Researcher: An exposed phenylalanine stands out on the helical surface of our target, the flagellar protein FliT from Clostridium.

The target sequence is: MNLEELFKEYKDISLNIIKVLEDDIVEQLGSEFEKRNKILEEIARRNENKDVIRQLYEVYDLFRIDEEMQLKLQKSMNDVKSELVKIKKRKEANKSYNNINARSVYLSKKI

The starting 89-residue minibinder is: SNNLADTIVENLENGGVQELLDIGNVEIVARQIIAKFRERRANGELTPADQEIAFSIIELLDEMESGEEGAISPAELLEILEEILAELQ

Backbone model:
Amino acid sequence: MNLEELFKEYKDISLNIIKVLEDDIVEQLGSEFEKRNKILEEIARRNENKDVIRQLYEVYDLFRIDEEMQLKLQKSMNDVKSELVKIKKRKEANKSYNNINARSVYLSKKI
Amino acid sequence: SNNLADTIVENLENGGVQELLDIGNVEIVARQIIAKFRERRANGELTPADQEIAFSIIELLDEMESGEEGAISPAELLEILEEILAELQ
Repeated sequence: MNLEELFKEYKDISLNIIKVLEDDIVEQLGSEFEKRNKILEEIARRNENKDVIRQLYEVYDLFRIDEEMQLKLQKSMNDVKSELVKIKKRKEANKSYNNINARSVYLSKKI
Repeated sequence: SNNLADTIVENLENGGVQELLDIGNVEIVARQIIAKFRERRANGELTPADQEIAFSIIELLDEMESGEEGAISPAELLEILEEILAELQ
């Protein structure tokens, strides 16, 4: 593949990661990130001029796509934490969580 | 702006691609651990130790996401989660 084709593939995989996160098909995340990683490794192996790489990053809108992917991943990770809270059986929380330091004090006393 | 393009080039040279892969795998392994805990709960086998592990994972995820100096890296957290998952199997 030429360099432009590699950047197009990188974009297509990144958009698919966003779709996978939106559709909550999280079992596909690892394979999608691995495909993306292989494309980036091939781009790095080509050892292109940084200005060319920066220009292609702009041409394929990758600044915005990377930002959106990070936001979607953050939301997905928040769902993971919510599920872990349910495992912990935390129903007693009375919504006076405004003081996060109570958790820190609890942990500092565990030895 | 152009700092992000420089960041991508630096990632290509310095393994930042691996960090994004590690973050994705952290989520996947964490979800596998959750599935194991749900199975144990359904079978009446969820222990207090399992619940403490779940709490610790929440704290480590928060630490990783903080981005603070000295915070656990995605790679370090992935190793811990993989060890936990192996012990649950």

How do they meet?

Modeller: That residue, target Phe33, lies against binder Leu20 and Leu21, while binder helices 2 and 3 cover the target from Leu73 to Lys88. The structures are computed, so every effect on binding is a prediction rather than a measurement.

Researcher: What does p.Arg31Tyr do in binder helix 2?

Modeller: The mutant is a poorer predicted binder. Arginine lies across target Val26 and Val80 and hydrogen-bonds to Ser76, whereas the tyrosine mutant cannot be placed reliably. A rigid ring probably cannot mimic that flexible stem and polar tip.

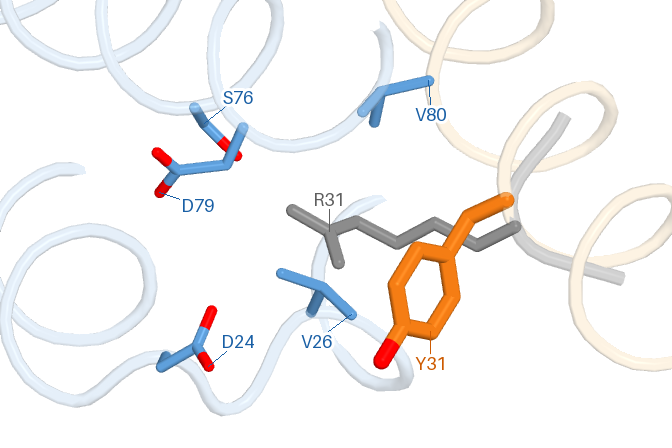
p.Arg31Tyr near target Val26, Ser76 and Val80, with the old side chain gray, the new one orange and target residues blue. Here and below, any dashes link polar atoms that lie close in one sampled model; the description keeps to bonds found in a majority of the models.

Researcher: And p.Val9Tyr + p.Gln51Val, in helices 1 and 3?

Modeller: The pair is predicted to be neutral. Val9 rests on target Lys50 and Ile53, while tyrosine only grazes the Lys50 region. Val51 keeps target Lys88 and adds Lys91, but contacts with Ile87 and Gln74 drop elsewhere. The start remains the working design.

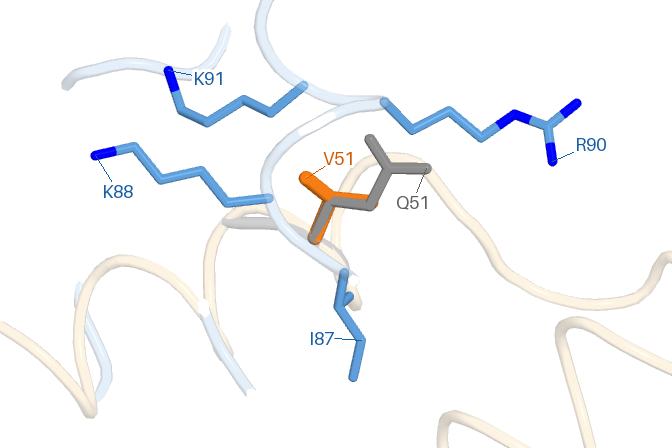
p.Gln51Val beside target Lys88 and Lys91.

Researcher: What about p.Ile8Ala in helix 1?

Modeller: The predicted effect is positive, and it is carried forward. Isoleucine has no consistent partner, but with alanine the binder shifts and this position meets target Tyr57 and Phe63. Removing a branch next to the backbone may let the helix settle against those rings.

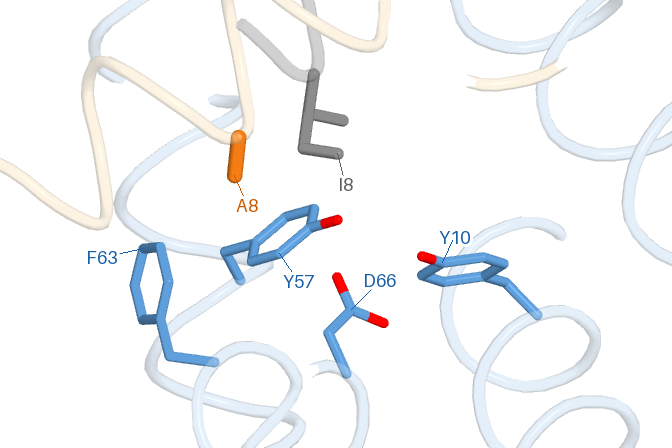
p.Ile8Ala with target Tyr57 and Phe63.

Researcher: How does p.Val17Ala fare in helix 2?

Modeller: It is expected to be a stronger binder and becomes the working design. Valine's packing against target Asn37 and Leu40 gives way to a backbone hydrogen bond with Asn37, and binder Leu20 gains contact with target Phe33 and Gln70. The smaller side chain plausibly allows a closer approach.

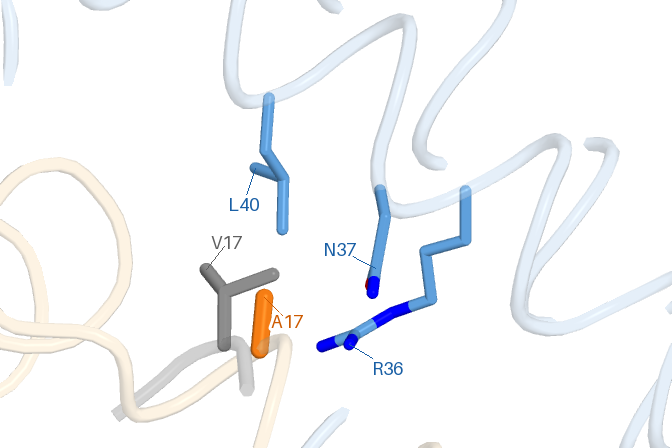
p.Val17Ala with target Asn37 and Leu40.

Researcher: And p.Leu20Met, a turn along?

Modeller: It is predicted to be neutral, so leucine stays. Methionine retains target Phe33 and Gln70 and adds Leu73. One flexible hydrophobic chain seems to serve as well as the other.

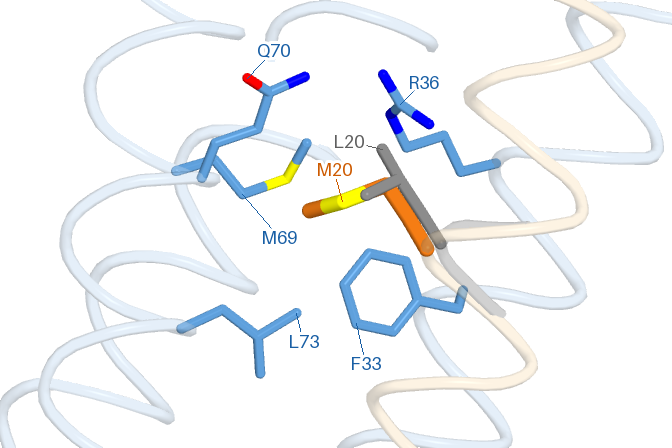
p.Leu20Met among target Phe33, Gln70 and Leu73.

Researcher: What happens with p.Arg31Pro?

Modeller: This mutant is far less likely to bind, by the model. Arginine now also forms a salt bridge with target Asp24, and with proline no dependable arrangement emerges. Proline lacks the charge and reach, and probably distorts helix 2.

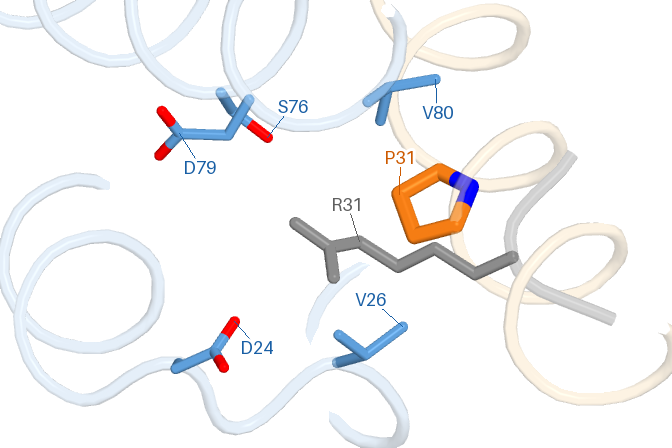
p.Arg31Pro near target Asp24, Val26 and Ser76.

Researcher: What about p.Ala8Leu?

Modeller: The predicted effect is neutral, and alanine stays. Leucine keeps target Tyr57 but loses Phe63. Since it is as large as isoleucine, shape may matter more than size here.

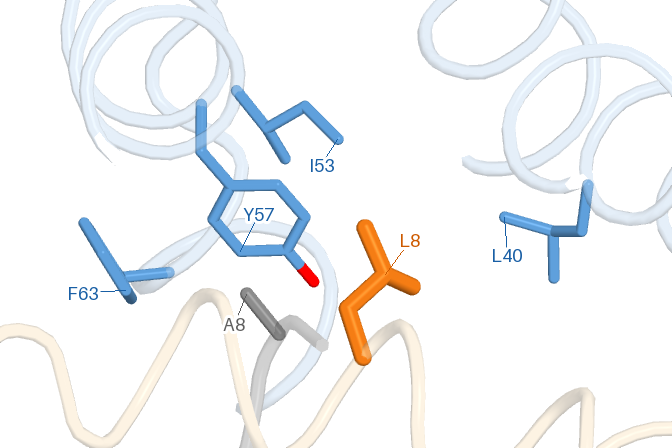
p.Ala8Leu with target Tyr57 and Phe63.

Researcher: And the charge reversal p.Glu79Arg, in helix 4?

Modeller: It is about as likely to bind, by the model, and is not kept. Neither side chain holds a lasting contact with the target, which probably explains the indifference.

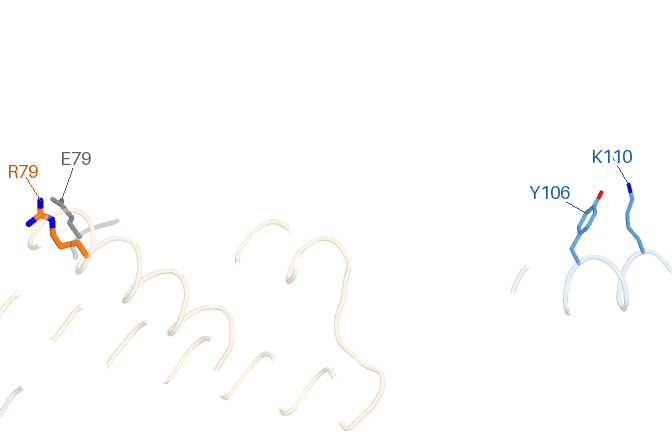
p.Glu79Arg with target Tyr106 and Lys110.

Researcher: What of p.Gln51Tyr + p.Ile57Trp, both in helix 3?

Modeller: That is a far poorer predicted binder. Position 51 moves from target Lys88 to Lys91, and tryptophan meets Leu84 as isoleucine does. Farther away, binder Ala17 loses its hydrogen bond. The added bulk may disturb the fit, though neither replacement can be blamed alone.

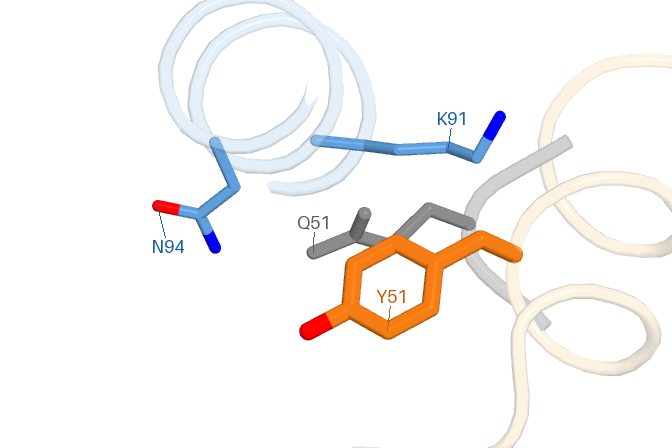
p.Gln51Tyr near target Lys91 and Asn94.

Researcher: And p.Leu4Pro, in the binder's opening loop?

Modeller: It is predicted to be neutral and is left out. Leucine rests on target Phe63 while proline merely brushes it, suggesting that this loop contact contributes little.

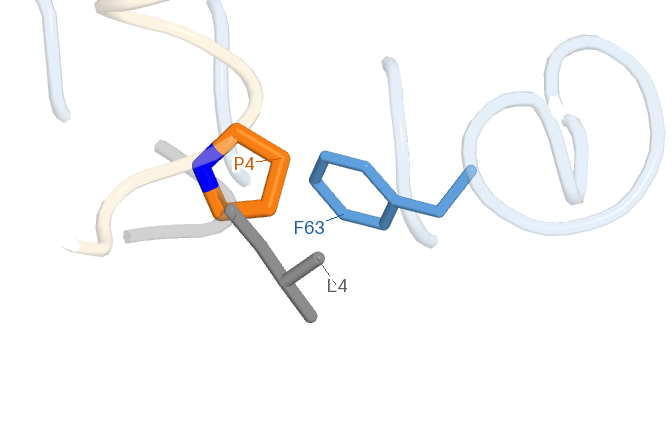
p.Leu4Pro beside target Phe63.

Researcher: How about p.Gln51Pro + p.Leu61Ile, in helix 3?

Modeller: Together they are predicted to be beneficial, and both join the working design. Position 51 still meets target Lys88, and position 61 still meets Met77 and Lys81. Elsewhere, binder Val9 gains target Ile53 and binder Val26 gains target Met77. The unchanged local contacts don't explain the gain or show which replacement supplies it.

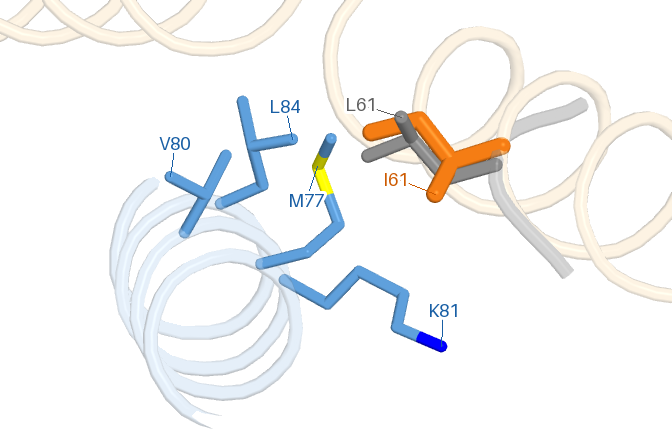
p.Leu61Ile with target Met77 and Lys81.

Researcher: What does p.Phe37Leu do in helix 2?

Modeller: The predicted effect is negative. Both side chains touch target Ile87, but binder Arg41 loses its hydrogen bond to the backbone of target Lys86. The broader ring may help hold this end of the interface in place.

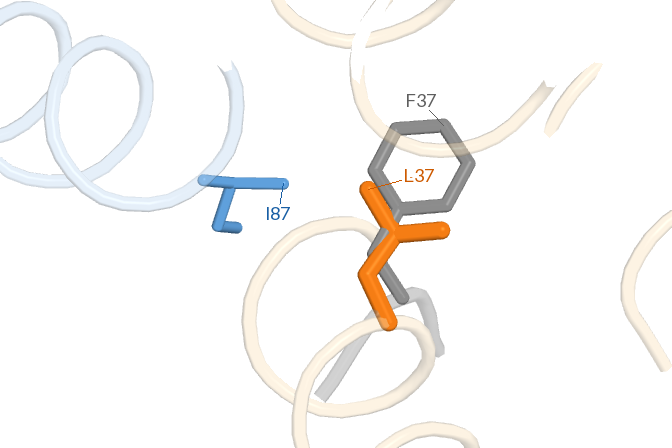
p.Phe37Leu beside target Ile87.

Researcher: And p.Leu20His + p.Asn25Asp, in the same helix?

Modeller: The mutant is expected to be a much weaker binder. Histidine gives up target Phe33 and only skims Gln70, and the binder shifts. Position 25 hardly reaches target Gly30 either way. Lost hydrophobic packing is a plausible cause, but the new charge could contribute.

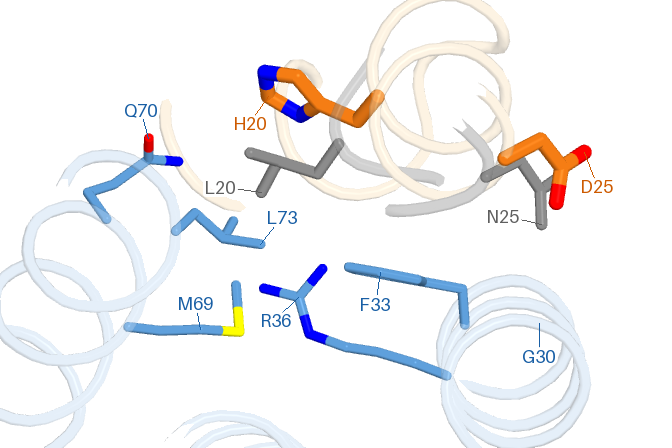
p.Leu20His + p.Asn25Asp near target Gly30, Phe33 and Gln70.

Researcher: What about p.Leu20Gln?

Modeller: It is predicted to be deleterious. Glutamine keeps target Phe33 and hydrogen-bonds to Arg36, but loses Gln70. The new bond apparently does not repay putting a polar amide against that ring.

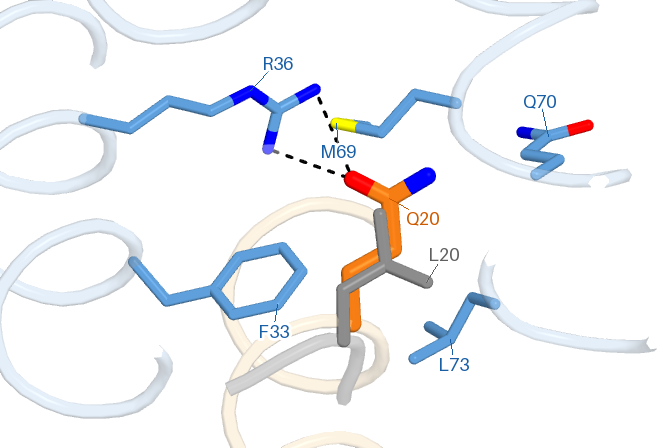
p.Leu20Gln with target Phe33, Arg36 and Gln70.

Researcher: And p.Leu20Phe?

Modeller: This is a poorer predicted binder. The ring retains target Phe33 and Gln70 and adds Met69, so its contacts don't account for the drop. The spot may prefer an adaptable aliphatic chain to a flat ring.

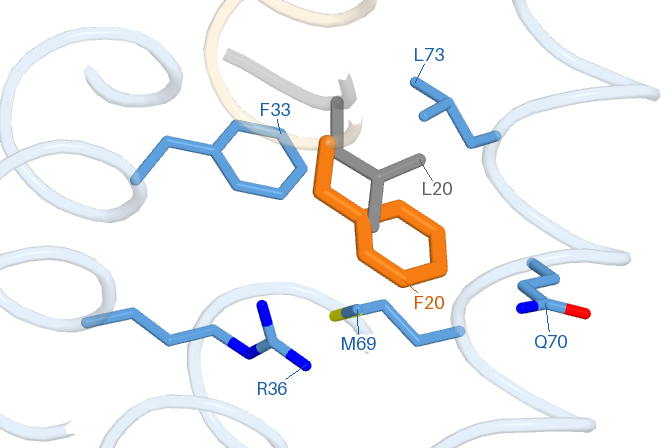
p.Leu20Phe among target Phe33, Met69 and Gln70.

Researcher: How does p.Ile23Thr + p.Glu76Trp fare, in helices 2 and 4?

Modeller: It is less likely to bind, by the model. Isoleucine sits on target Leu73, whereas threonine just grazes Met77. Tryptophan lies against target Tyr106 and Lys110, where glutamate scarcely reaches Tyr106. That peripheral gain may not offset lost central packing, though the two effects aren't separated.

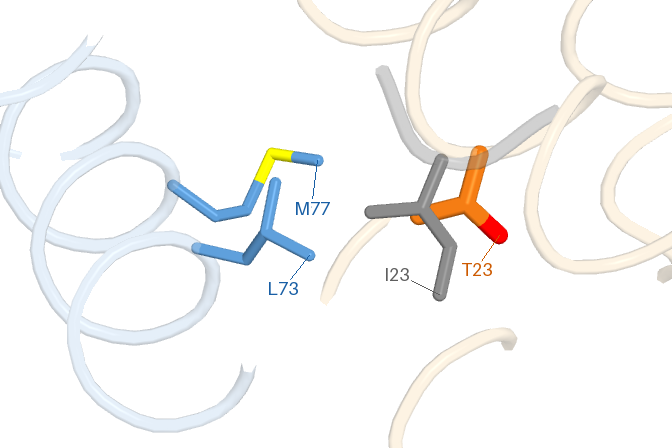
p.Ile23Thr near target Leu73 and Met77.

Researcher: And p.Ala17Leu + p.Met64Arg, in helices 2 and 3?

Modeller: The predicted effect is strongly negative. Leu17 touches target Leu40 but forfeits the backbone bond to Asn37, and binder Leu20 leaves target Phe33 and Gln70. Arg64 loses methionine's faint contact with target Met77. This fits a preference for a small residue at 17, although arginine may share the blame.

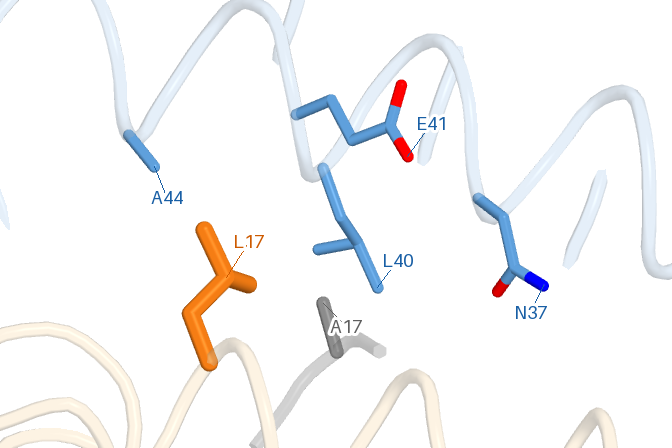
p.Ala17Leu with target Asn37 and Leu40.

Researcher: What about p.Glu27Leu in helix 2?

Modeller: It is a better predicted binder and is carried forward. Glutamate hydrogen-bonds to target Ser76 and lies against Met77 and Val80. Leucine gives up that bond and Val80, but still touches Ser76 and Met77 and reaches Leu29. These largely hydrophobic surroundings probably suit it better than a charge. Binder Glu10 also gains a salt bridge with target Arg54.

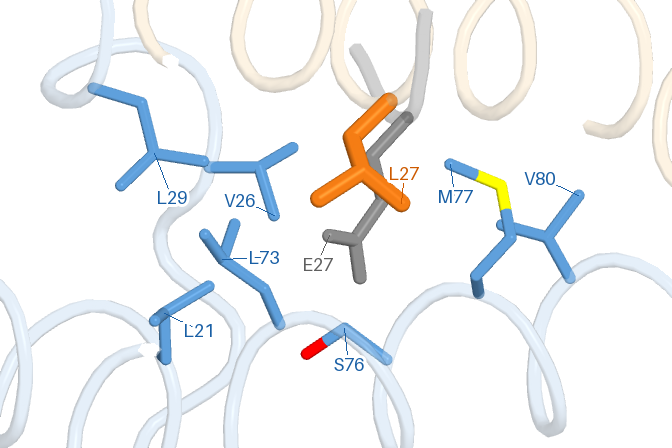
p.Glu27Leu among target Leu29, Ser76, Met77 and Val80.

Researcher: And p.Phe37Leu + p.Ala54Asp, in helices 2 and 3?

Modeller: The pair is predicted to be strongly deleterious. Phe37 now covers target Leu84 and Ile87, while leucine hardly reaches Ile87, and the binder shifts. Asp54 keeps alanine's contacts with those two residues and forms a salt bridge with target Lys91. A charge on that hydrophobic patch is probably costly, but p.Phe37Leu is also unfavorable alone in an earlier design.

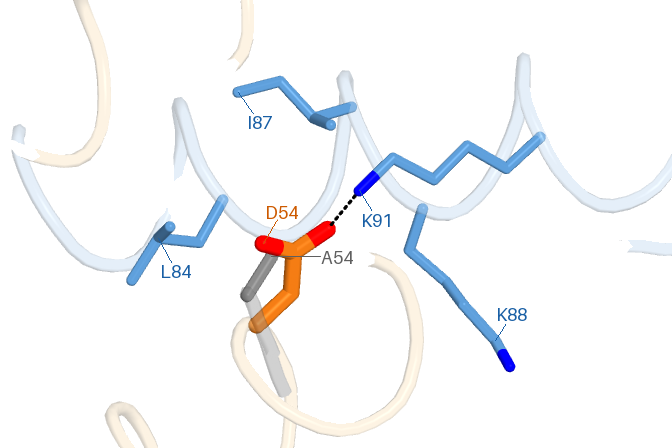
p.Ala54Asp with target Leu84, Ile87 and Lys91.

Researcher: Which design ranks highest overall?

Modeller: The one carrying p.Ile8Ala + p.Val17Ala + p.Glu27Leu + p.Gln51Pro + p.Leu61Ile. It is a far better predicted binder than the start, with a confidently modelled interface.

Its sequence is: SNNLADTAVENLENGGAQELLDIGNVLIVARQIIAKFRERRANGELTPADPEIAFSIIELIDEMESGEEGAISPAELLEILEEILAELQ

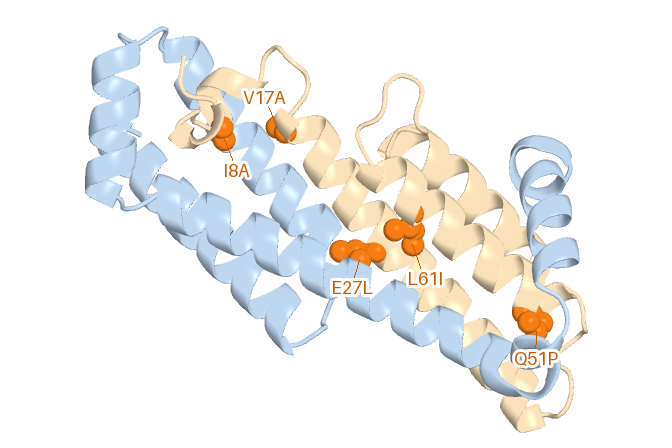
The final complex, with the target pale blue, the binder pale orange and side chains that differ from the start as orange spheres.

Researcher: So what does this target want from a binder?

Modeller: The predictions favor hydrophobic packing edged by polar contacts. On the binder, that means leucine or methionine at 20 against target Phe33, leucine at 27 by target Leu29 and Met77, and phenylalanine at 37 over target Leu84 and Ile87. They also favor alanine at 17 beside target Asn37, alanine or leucine at 8, and arginine at 31 reaching target Asp24. Binder Pro51 and Ile61 are supported only as a pair. Salt bridges to target Lys81 and Glu83 are present in both the starting and final models, but are not probed directly.

The predictions disfavor polar or aromatic residues at binder position 20, tyrosine or proline at 31, and leucine at 37. Less certainly, because the evidence comes from paired replacements, they argue against extra bulk at 17, large rings at 51 and 57 together, and aspartate at 54.